A binder for this site on a TlpA family protein disulfide reductase faces a mixed chemical problem. Loops rich in valine, alanine and proline offer greasy surface and exposed backbone, while glutamates and arginines put both kinds of charge close by. Covering the first means stripping away water without leaving the polar groups stranded.

The target sequence: MAAVLALATAPLAGQQVGSTATPITVTDLNGAEVRLDARAAGKPMLLEFWATWCEVCEALMPTVRAAHARFGQQVDFVGINVTVNESKARVARWVEREKPPYRVMYDARGVAVRAFEAPATSYVVIIDAAGVIRYTGIGEDQDLQAQLSKVVAR

The starting binder, a nanobody: QVQLVESGGGLVQAGGSLRLSCAASGRTDSIWFTGWFRQAPGKERDIVAAIWSRGGIPYYADSVKGRFTISRDNAKNTVYLQMNSLKPEDTAVYYCNAGAFDSTTGTTVDSWGQGTQVTVSS

In silico complex, binder last:
Amino acid sequence: MAAVLALATAPLAGQQVGSTATPITVTDLNGAEVRLDARAAGKPMLLEFWATWCEVCEALMPTVRAAHARFGQQVDFVGINVTVNESKARVARWVEREKPPYRVMYDARGVAVRAFEAPATSYVVIIDAAGVIRYTGIGEDQDLQAQLSKVVAR
Amino acid sequence: QVQLVESGGGLVQAGGSLRLSCAASGRTDSIWFTGWFRQAPGKERDIVAAIWSRGGIPYYADSVKGRFTISRDNAKNTVYLQMNSLKPEDTAVYYCNAGAFDSTTGTTVDSWGQGTQVTVSS
């Protein structure tokens, strides 16, 4: 029900559960371009939209770590920093301290936020290996392991 | 490229209410995030509440959940913060912030208002 309600907000192409995620190119903390395209990689992807100031994101982190511990070899975990009230230096220090399990993107161009129409920080999108969005959610009470079990083979 | 003007601050007794307004002008169609932050003397600026350009799903800091409501009037390019059940610890300068895409630089840019003082007396 929560995932269905999240889809009831004014979605764009590539945001609804069941639609194909638009491939995007973002940048990491070093400025290197990174292509995010689950279908081309043949591998499911989890995206989280976050900021260092986001308390809900901090509350969700144990769940993300547990999901990564279980599925990190089968699923590409990517954290999209939303770059509002942030700097690369602050984010780099946060990464060094907190050691998040996901690959960190510093999306200074806003490519991912616009492409996925992210409705809040703590927004999670799970994309299967065919490039289809299978889950979206917000908040600290997301059952990411259950959702990831549905998209990994076997 | 985006200018923000806050209003609505003032002095109020504990338990009272205030409504802050953040009026945006300029390239307002490029805004994808609007947030309220506050800074008390000697403290860092902290997020209070935020709303995205699509969906209208608000974010609230734990300290204000259930007491504050953020909303947006797209026709007026204005974001509001309704603050109820105010406490002395809510005393701060409240700043409006917008995250907007700047097509001339190809990057996202933060815009900040000048701030509005909220003082809650016990």

Residues are numbered sequentially along each chain, not by an antibody scheme. Every structure and every effect on binding here was computed, and none was measured. Each step made one or more swaps in the parent sequence, the best design up to that point, and was judged against it.

The first step changed the binder's CDR2 loop in three places: arginine 54 to methionine, glycine 55 to histidine and tyrosine 59 to asparagine. Arg54 had formed a salt bridge with the target's Glu117, and Gly55 had no steady partner. Tyr59 had rested on the target's Cys54 and Val56 and hydrogen-bonded to the backbone of Glu55. The combination was predicted to be deleterious, and the variant could not be placed reliably on the target. Giving up a charge pair and an aromatic ring may have been costly, but no single swap can be blamed.

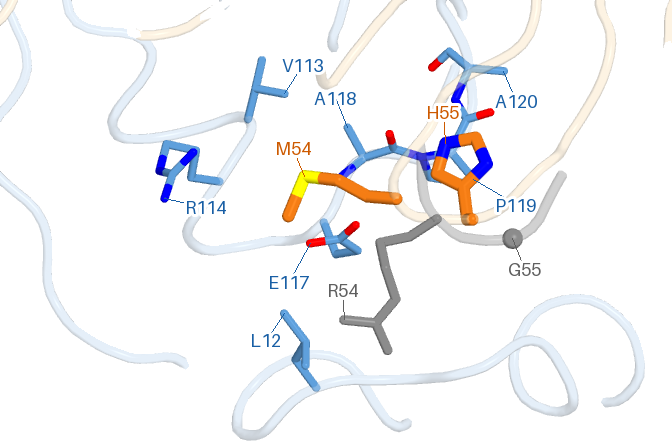
Arginine 54 to methionine and glycine 55 to histidine, overlaid on the parent's pose near the target's Glu117 and Pro119, with old side chains gray, new ones orange and target residues blue. Here and below, any dashes link polar atoms that lie close in one sampled model; only those that persist from model to model count as bonds in the text.

Next came isoleucine 57 to phenylalanine, also in CDR2. The isoleucine had only brushed the target's Pro119, Ala120 and Ile138. The prediction was deleterious, with no dependable binding geometry. A rigid ring may fit this edge less easily than a branched aliphatic chain.

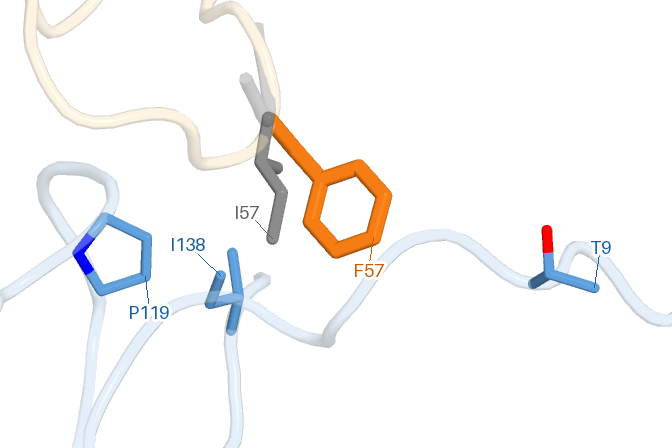
Isoleucine 57 to phenylalanine, with the target's Thr9, Pro119 and Ile138.

In CDR3, the binder's Asp110 lay against the target's Val84 and hydrogen-bonded to the backbone of Asn85. Changing aspartate 110 to serine was predicted to be deleterious and left the pose uncertain. Serine is shorter and uncharged, so it may have been unable to reach that backbone.

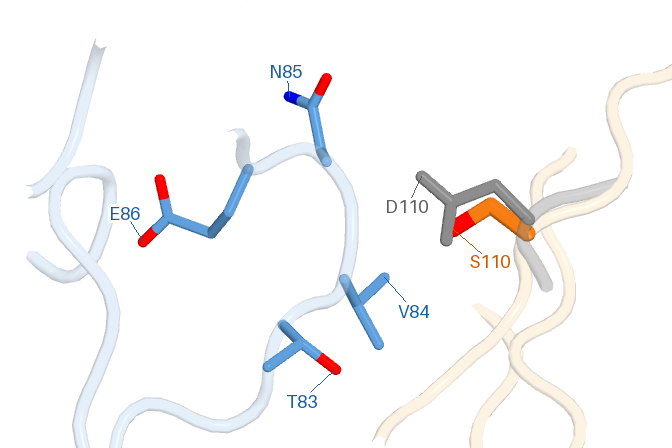
Aspartate 110 to serine, overlaid on the parent's pose beside the target's Thr83, Val84 and Asn85.

The following step returned to the binder's light contact with the target's Pro119, Ala120 and Ile138, changing isoleucine 57 to aspartate. This was predicted to be deleterious, and no trustworthy pose emerged. Those nonpolar neighbors offer a carboxylate little in exchange for its water. With phenylalanine also disfavored, both shape and polarity appeared to matter here.

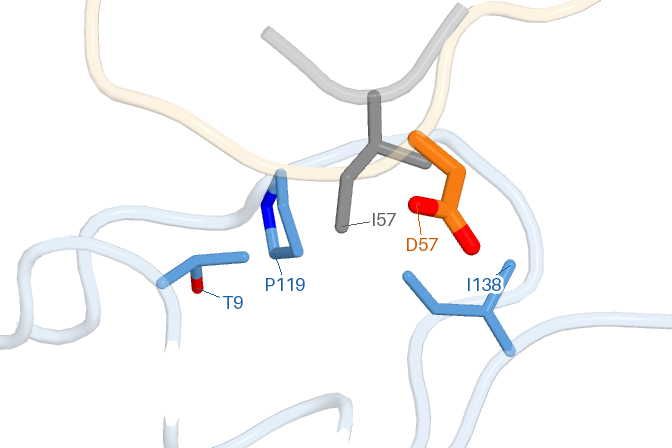
Isoleucine 57 to aspartate, overlaid on the parent's pose near the target's Thr9, Pro119 and Ile138.

Phenylalanine 33 to asparagine altered a CDR1 residue that had sat against the target's Trp53 and Val84. The swap came out as deleterious in the prediction, without a settled arrangement of the two proteins. A small polar amide is probably a poor substitute for a ring against such hydrophobic side chains.

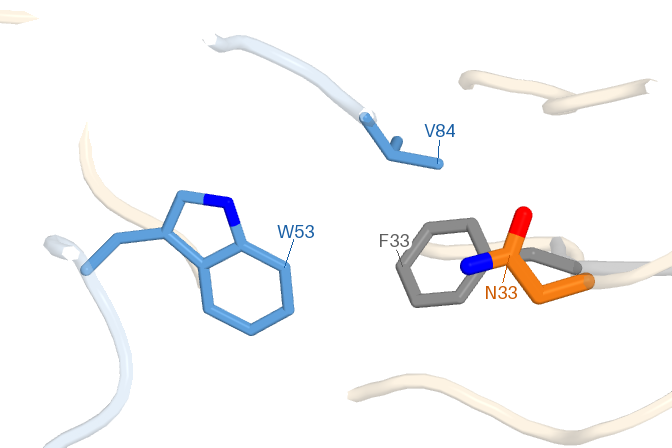
Phenylalanine 33 to asparagine, overlaid on the parent's pose with the target's Trp53 and Val84.

The binder's Trp52, in CDR2, covered the target's Pro119, Ala120 and Thr121 and hydrogen-bonded to the Pro119 backbone. For tryptophan 52 to glutamate, the predicted effect was deleterious, and the complex was poorly defined. The swap likely put a charge against a largely nonpolar loop while removing the ring that had covered it.

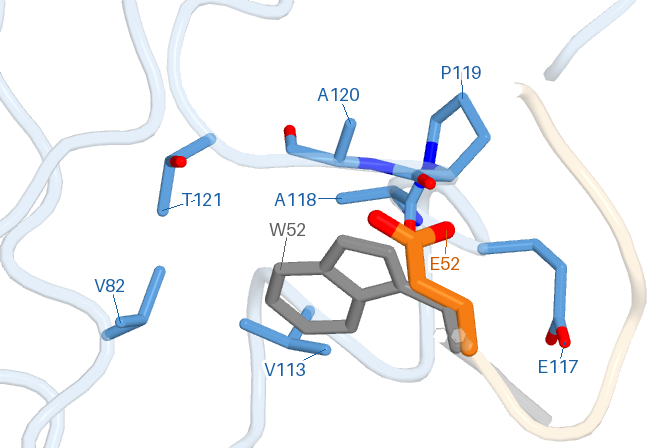
Tryptophan 52 to glutamate, overlaid on the parent's pose along the target's Glu117 to Thr121.

Tryptophan 52 to phenylalanine changed the same ring, with its backbone hydrogen bond and its hold on the target's Pro119 to Thr121. It was predicted to be beneficial and became the parent sequence. Phe52 lay on the target's Ala118, Pro119 and Ala120 without the hydrogen bond. Elsewhere, the binder's Tyr59 gained contact with the target's Trp53, while the binder's Asp110 lost contact with Val84. A compact nonpolar ring seemed to suit this loop well enough to make the bond dispensable.

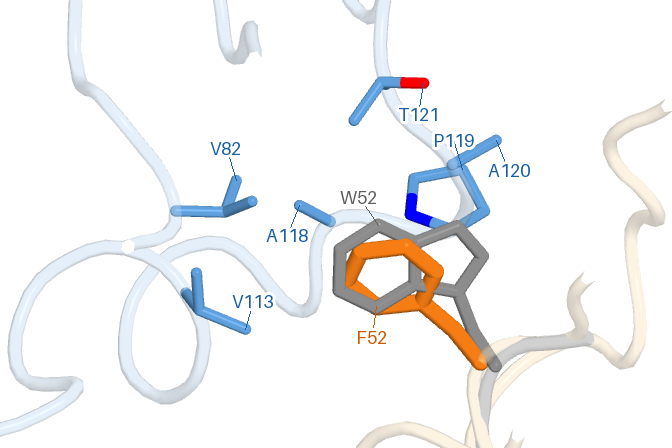
Tryptophan 52 to phenylalanine, with the target's Val113 and Ala118 to Thr121.

The next step paired phenylalanine 52 to tyrosine with glycine 106 to tyrosine. Phe52 had covered the target's Ala118 to Ala120, and Gly106, in CDR3, had grazed the target's Arg109. Together they were predicted to be strongly deleterious, and no reliable pose remained. The added hydroxyl at 52 may have lacked a partner, or the ring at 106 may have disturbed CDR3; the step could not separate these possibilities.

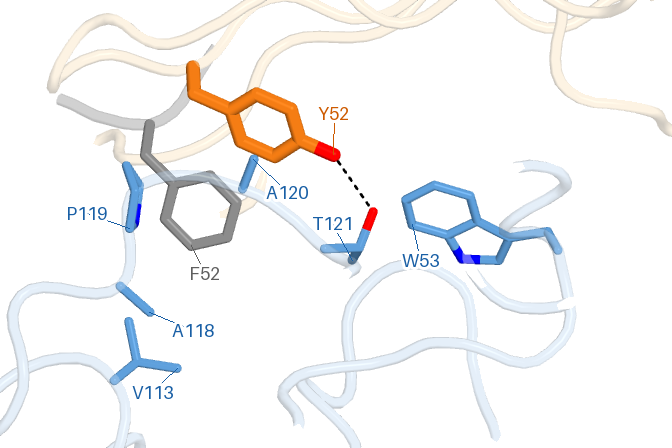
Phenylalanine 52 to tyrosine, with the target's Trp53, Val113 and Ala118 to Thr121.

Glycine 106 to leucine was tried alone, at that same faint contact with the target's Arg109. The prediction was neutral, so the parent sequence stayed. Leu106 also only skimmed Arg109, and the binder's Asp62 lost its packing against the target's Glu55. There was apparently room for a side chain at 106, but little for a greasy one to grip.

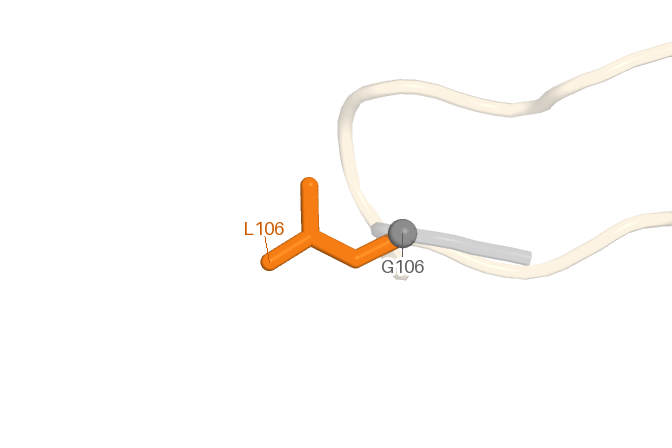
Glycine 106 to leucine, with no target residue close enough to be drawn.

Phenylalanine 33 to leucine revisited the binder's ring against the target's Trp53 and Val84. It was predicted to be deleterious, with the placement in doubt. Since leucine and asparagine both fell short, hydrophobicity alone was probably insufficient, and the broad, flat face of phenylalanine may have been what counted.

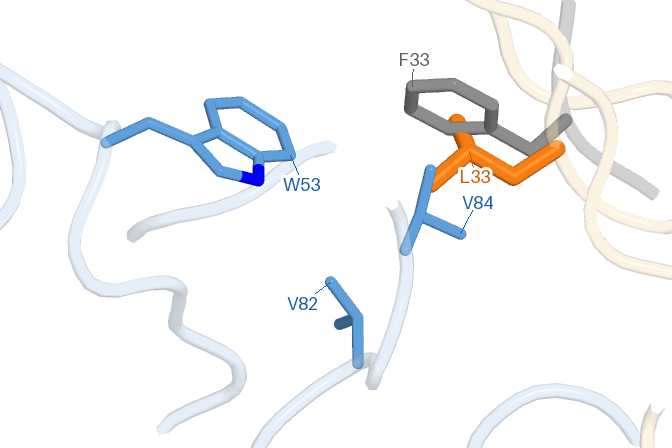
Phenylalanine 33 to leucine, with the target's Trp53, Val82 and Val84.

Phenylalanine 52 to glutamate then came together with glycine 106 to serine. The old residues had, respectively, covered the target's Ala118 to Ala120 and lightly met Arg109. A strongly deleterious effect was predicted, and the binder found no convincing position. Glutamate at 52 had already been disfavored alone, making it the likelier cause, although serine's share was unknown.

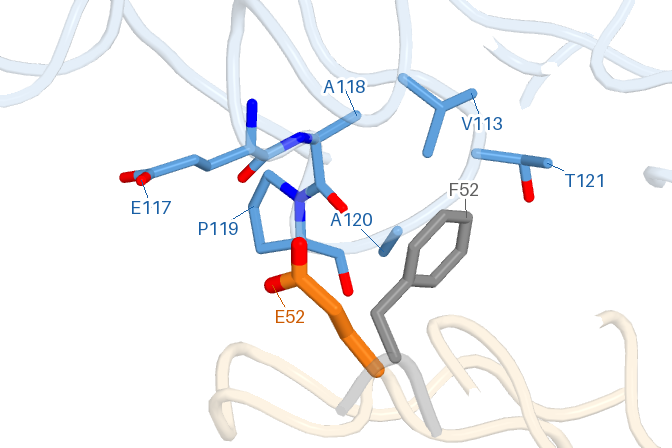
Phenylalanine 52 to glutamate, overlaid on the parent's pose near the target's Val113 and Glu117 to Thr121.

Two neighboring CDR3 swaps followed, glycine 106 to glutamate and threonine 107 to serine. Both old residues had been in marginal contact with the target's Arg109, and Thr107 with Ala108 too. The pair was predicted to be beneficial and was carried forward. Glu106 formed a salt bridge with Arg109, Ser107 kept the same faint contacts, and the binder's Ile57 settled against the target's Ala120. Charge pairing is a plausible explanation, given that leucine had gained nothing at 106, but glutamate was never tested alone.

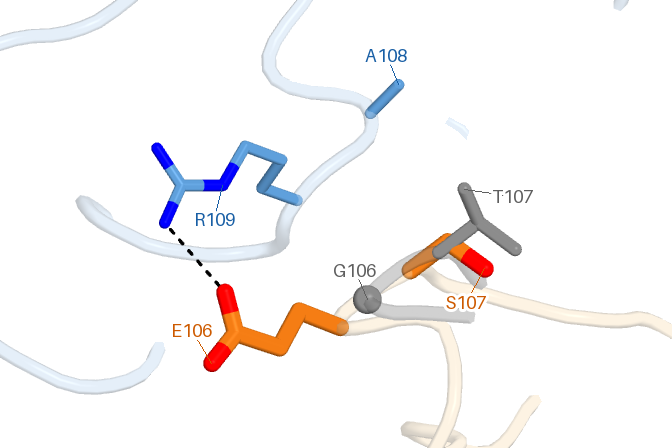
Glycine 106 to glutamate and threonine 107 to serine, beside the target's Ala108 and Arg109.

Glycine 99 to tyrosine changed a CDR3 residue that had scarcely reached the target's Val84. The swap was predicted to be strongly beneficial and joined the parent sequence. Tyr99 pressed against Val84 and hydrogen-bonded to the backbone of the target's Asn85, probably filling space that glycine had left empty. The binder's Glu44 gained a salt bridge to the target's Arg90, and its Glu106 a backbone hydrogen bond to Arg109. Meanwhile, the binder's Trp32, Ile57 and Tyr59 lost contact with the target's Val82, Ala120 and Val56, respectively, suggesting a wider adjustment.

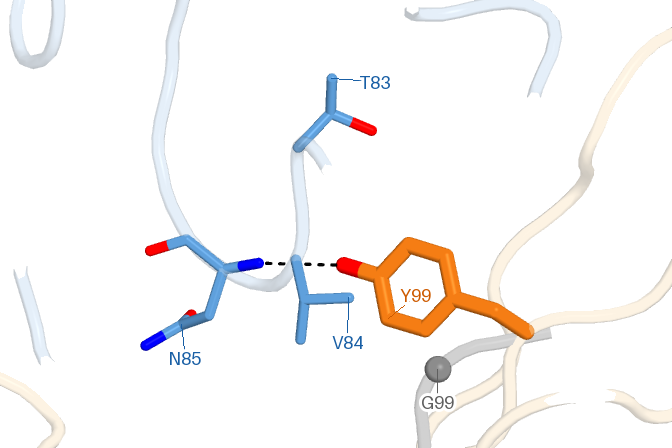
Glycine 99 to tyrosine, with the target's Thr83, Val84 and Asn85.

Serine 30 to glycine, in CDR1, involved a residue with no lasting target contact. It was neutral in the prediction and was not kept. Gly30 made no steady contact either, consistent with a position outside the interface.

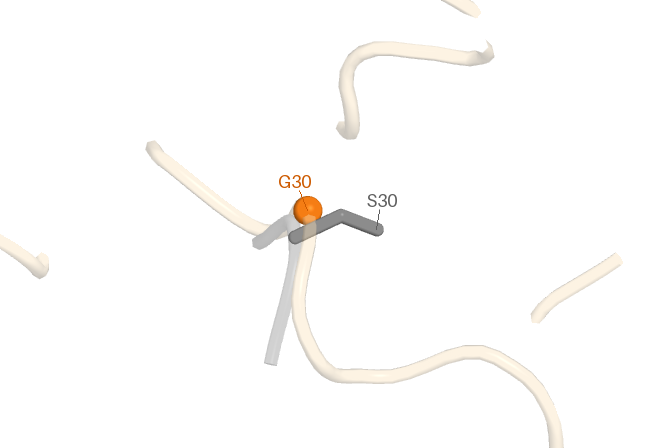
Serine 30 to glycine, with no target residue near enough to be shown.

Tyrosine 99 to phenylalanine removed the hydroxyl from the binder residue that lay on the target's Val84 and bonded to the Asn85 backbone. This was predicted to be deleterious. Phe99 still rested on Val84, but the hydrogen bond was gone. Because the two residues differ only by that hydroxyl, the comparison suggested that the polar tip contributed alongside the ring.

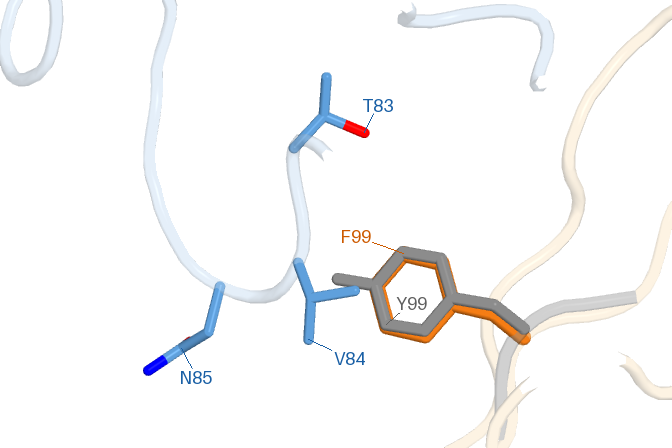
Tyrosine 99 to phenylalanine, with the target's Thr83, Val84 and Asn85.

The next step combined glycine 55 to tyrosine and proline 58 to leucine in CDR2 with threonine 108 to valine in CDR3. Gly55 had grazed the target's Pro119, Pro58 had no steady partner, and Thr108 had hydrogen-bonded to the backbone of the target's Arg109. The set was predicted to be beneficial, and all three swaps were kept. Tyr55 lay against the target's Ala13 and Pro119, Leu58 made no steady contact, and Val108 leaned on Arg109 in place of the hydrogen bonding. The binder's Trp32 regained the target's Val82 and bonded to the Ala118 backbone, while its Ile57 met Pro119. Its Tyr99 lost the bond to the target's Asn85, though in this design it bonded to Thr83 and the Val82 backbone. Broader nonpolar coverage may explain the gain, but no swap was isolated.

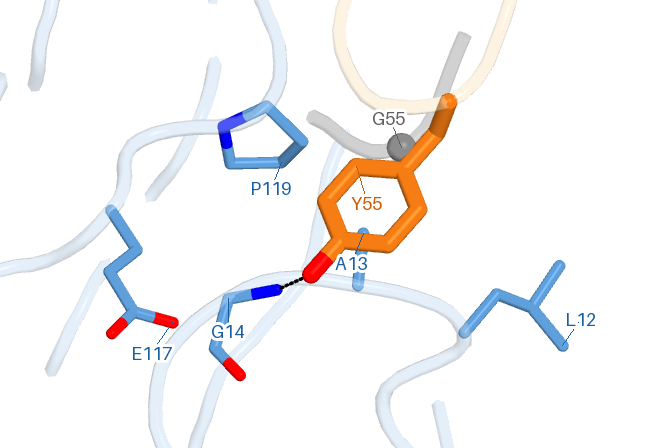
Glycine 55 to tyrosine, with the target's Leu12, Ala13, Gly14, Glu117 and Pro119.

Asparagine 97 to aspartate added a charge at the base of CDR3, where the old residue had just reached the target's Val84. The predicted effect was neutral, and the parent sequence stood. Asp97 brushed the target's Val84 and Asn85. The binder's Phe37 gained contact with the target's Trp53, and its Thr105 and Asp110 gained hydrogen bonds to Arg109 and Asn85, respectively. However, the binder's Arg45 lost its bonds to Asn85, so the gains and losses may have canceled.

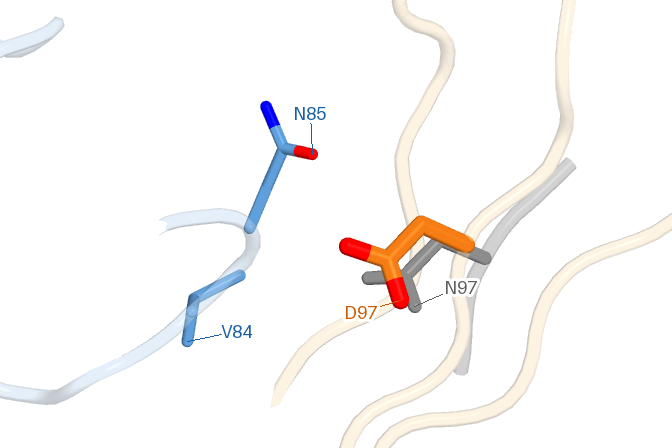
Asparagine 97 to aspartate, beside the target's Val84 and Asn85.

The best design overall therefore carried Phe52, Tyr55, Leu58, Tyr99, Glu106, Ser107 and Val108. Its predicted binding was far better than that of the starting nanobody, and its interface was modelled with confidence.

Its sequence: QVQLVESGGGLVQAGGSLRLSCAASGRTDSIWFTGWFRQAPGKERDIVAAIFSRYGILYYADSVKGRFTISRDNAKNTVYLQMNSLKPEDTAVYYCNAYAFDSTTESVVDSWGQGTQVTVSS

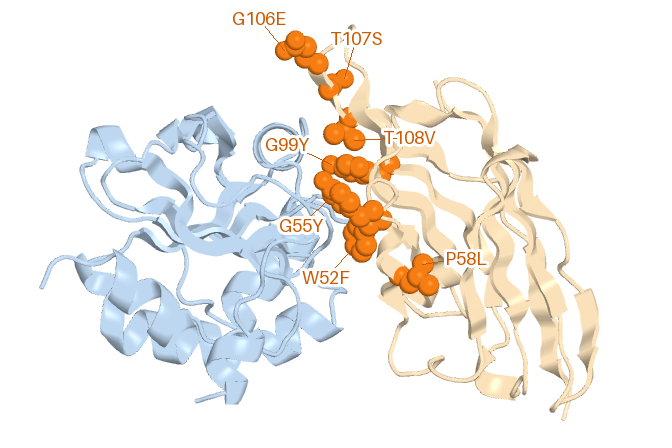
The final complex, with the target pale blue, the binder pale orange and the side chains that differ from the start shown as orange spheres.

For this target, the predictions favor well-fitted aromatic rings on two patches. Around the target's Trp53 and Val82 to Asn85, they favor phenylalanine at binder position 33 and tyrosine at 99, whose hydroxyl can reach polar groups in the loop. On the target's Ala118 to Thr121, they favor phenylalanine at binder position 52, with isoleucine at 57 and, less certainly, tyrosine at 55. The binder's Trp32, Tyr59 and Phe101 extend the modelled contact, though none was varied alone.

Around those patches, the favored design pairs the binder's Arg54 with the target's Glu117 and the binder's framework Glu44 with the target's Arg90. It also keeps Glu106, which paired with the target's Arg109 when introduced, although that bridge was not among the final contacts. The predictions argue against acidic side chains at binder positions 52 and 57, a phenyl ring at 57, asparagine or leucine at 33, serine in place of Asp110, and removing the hydroxyl from Tyr99.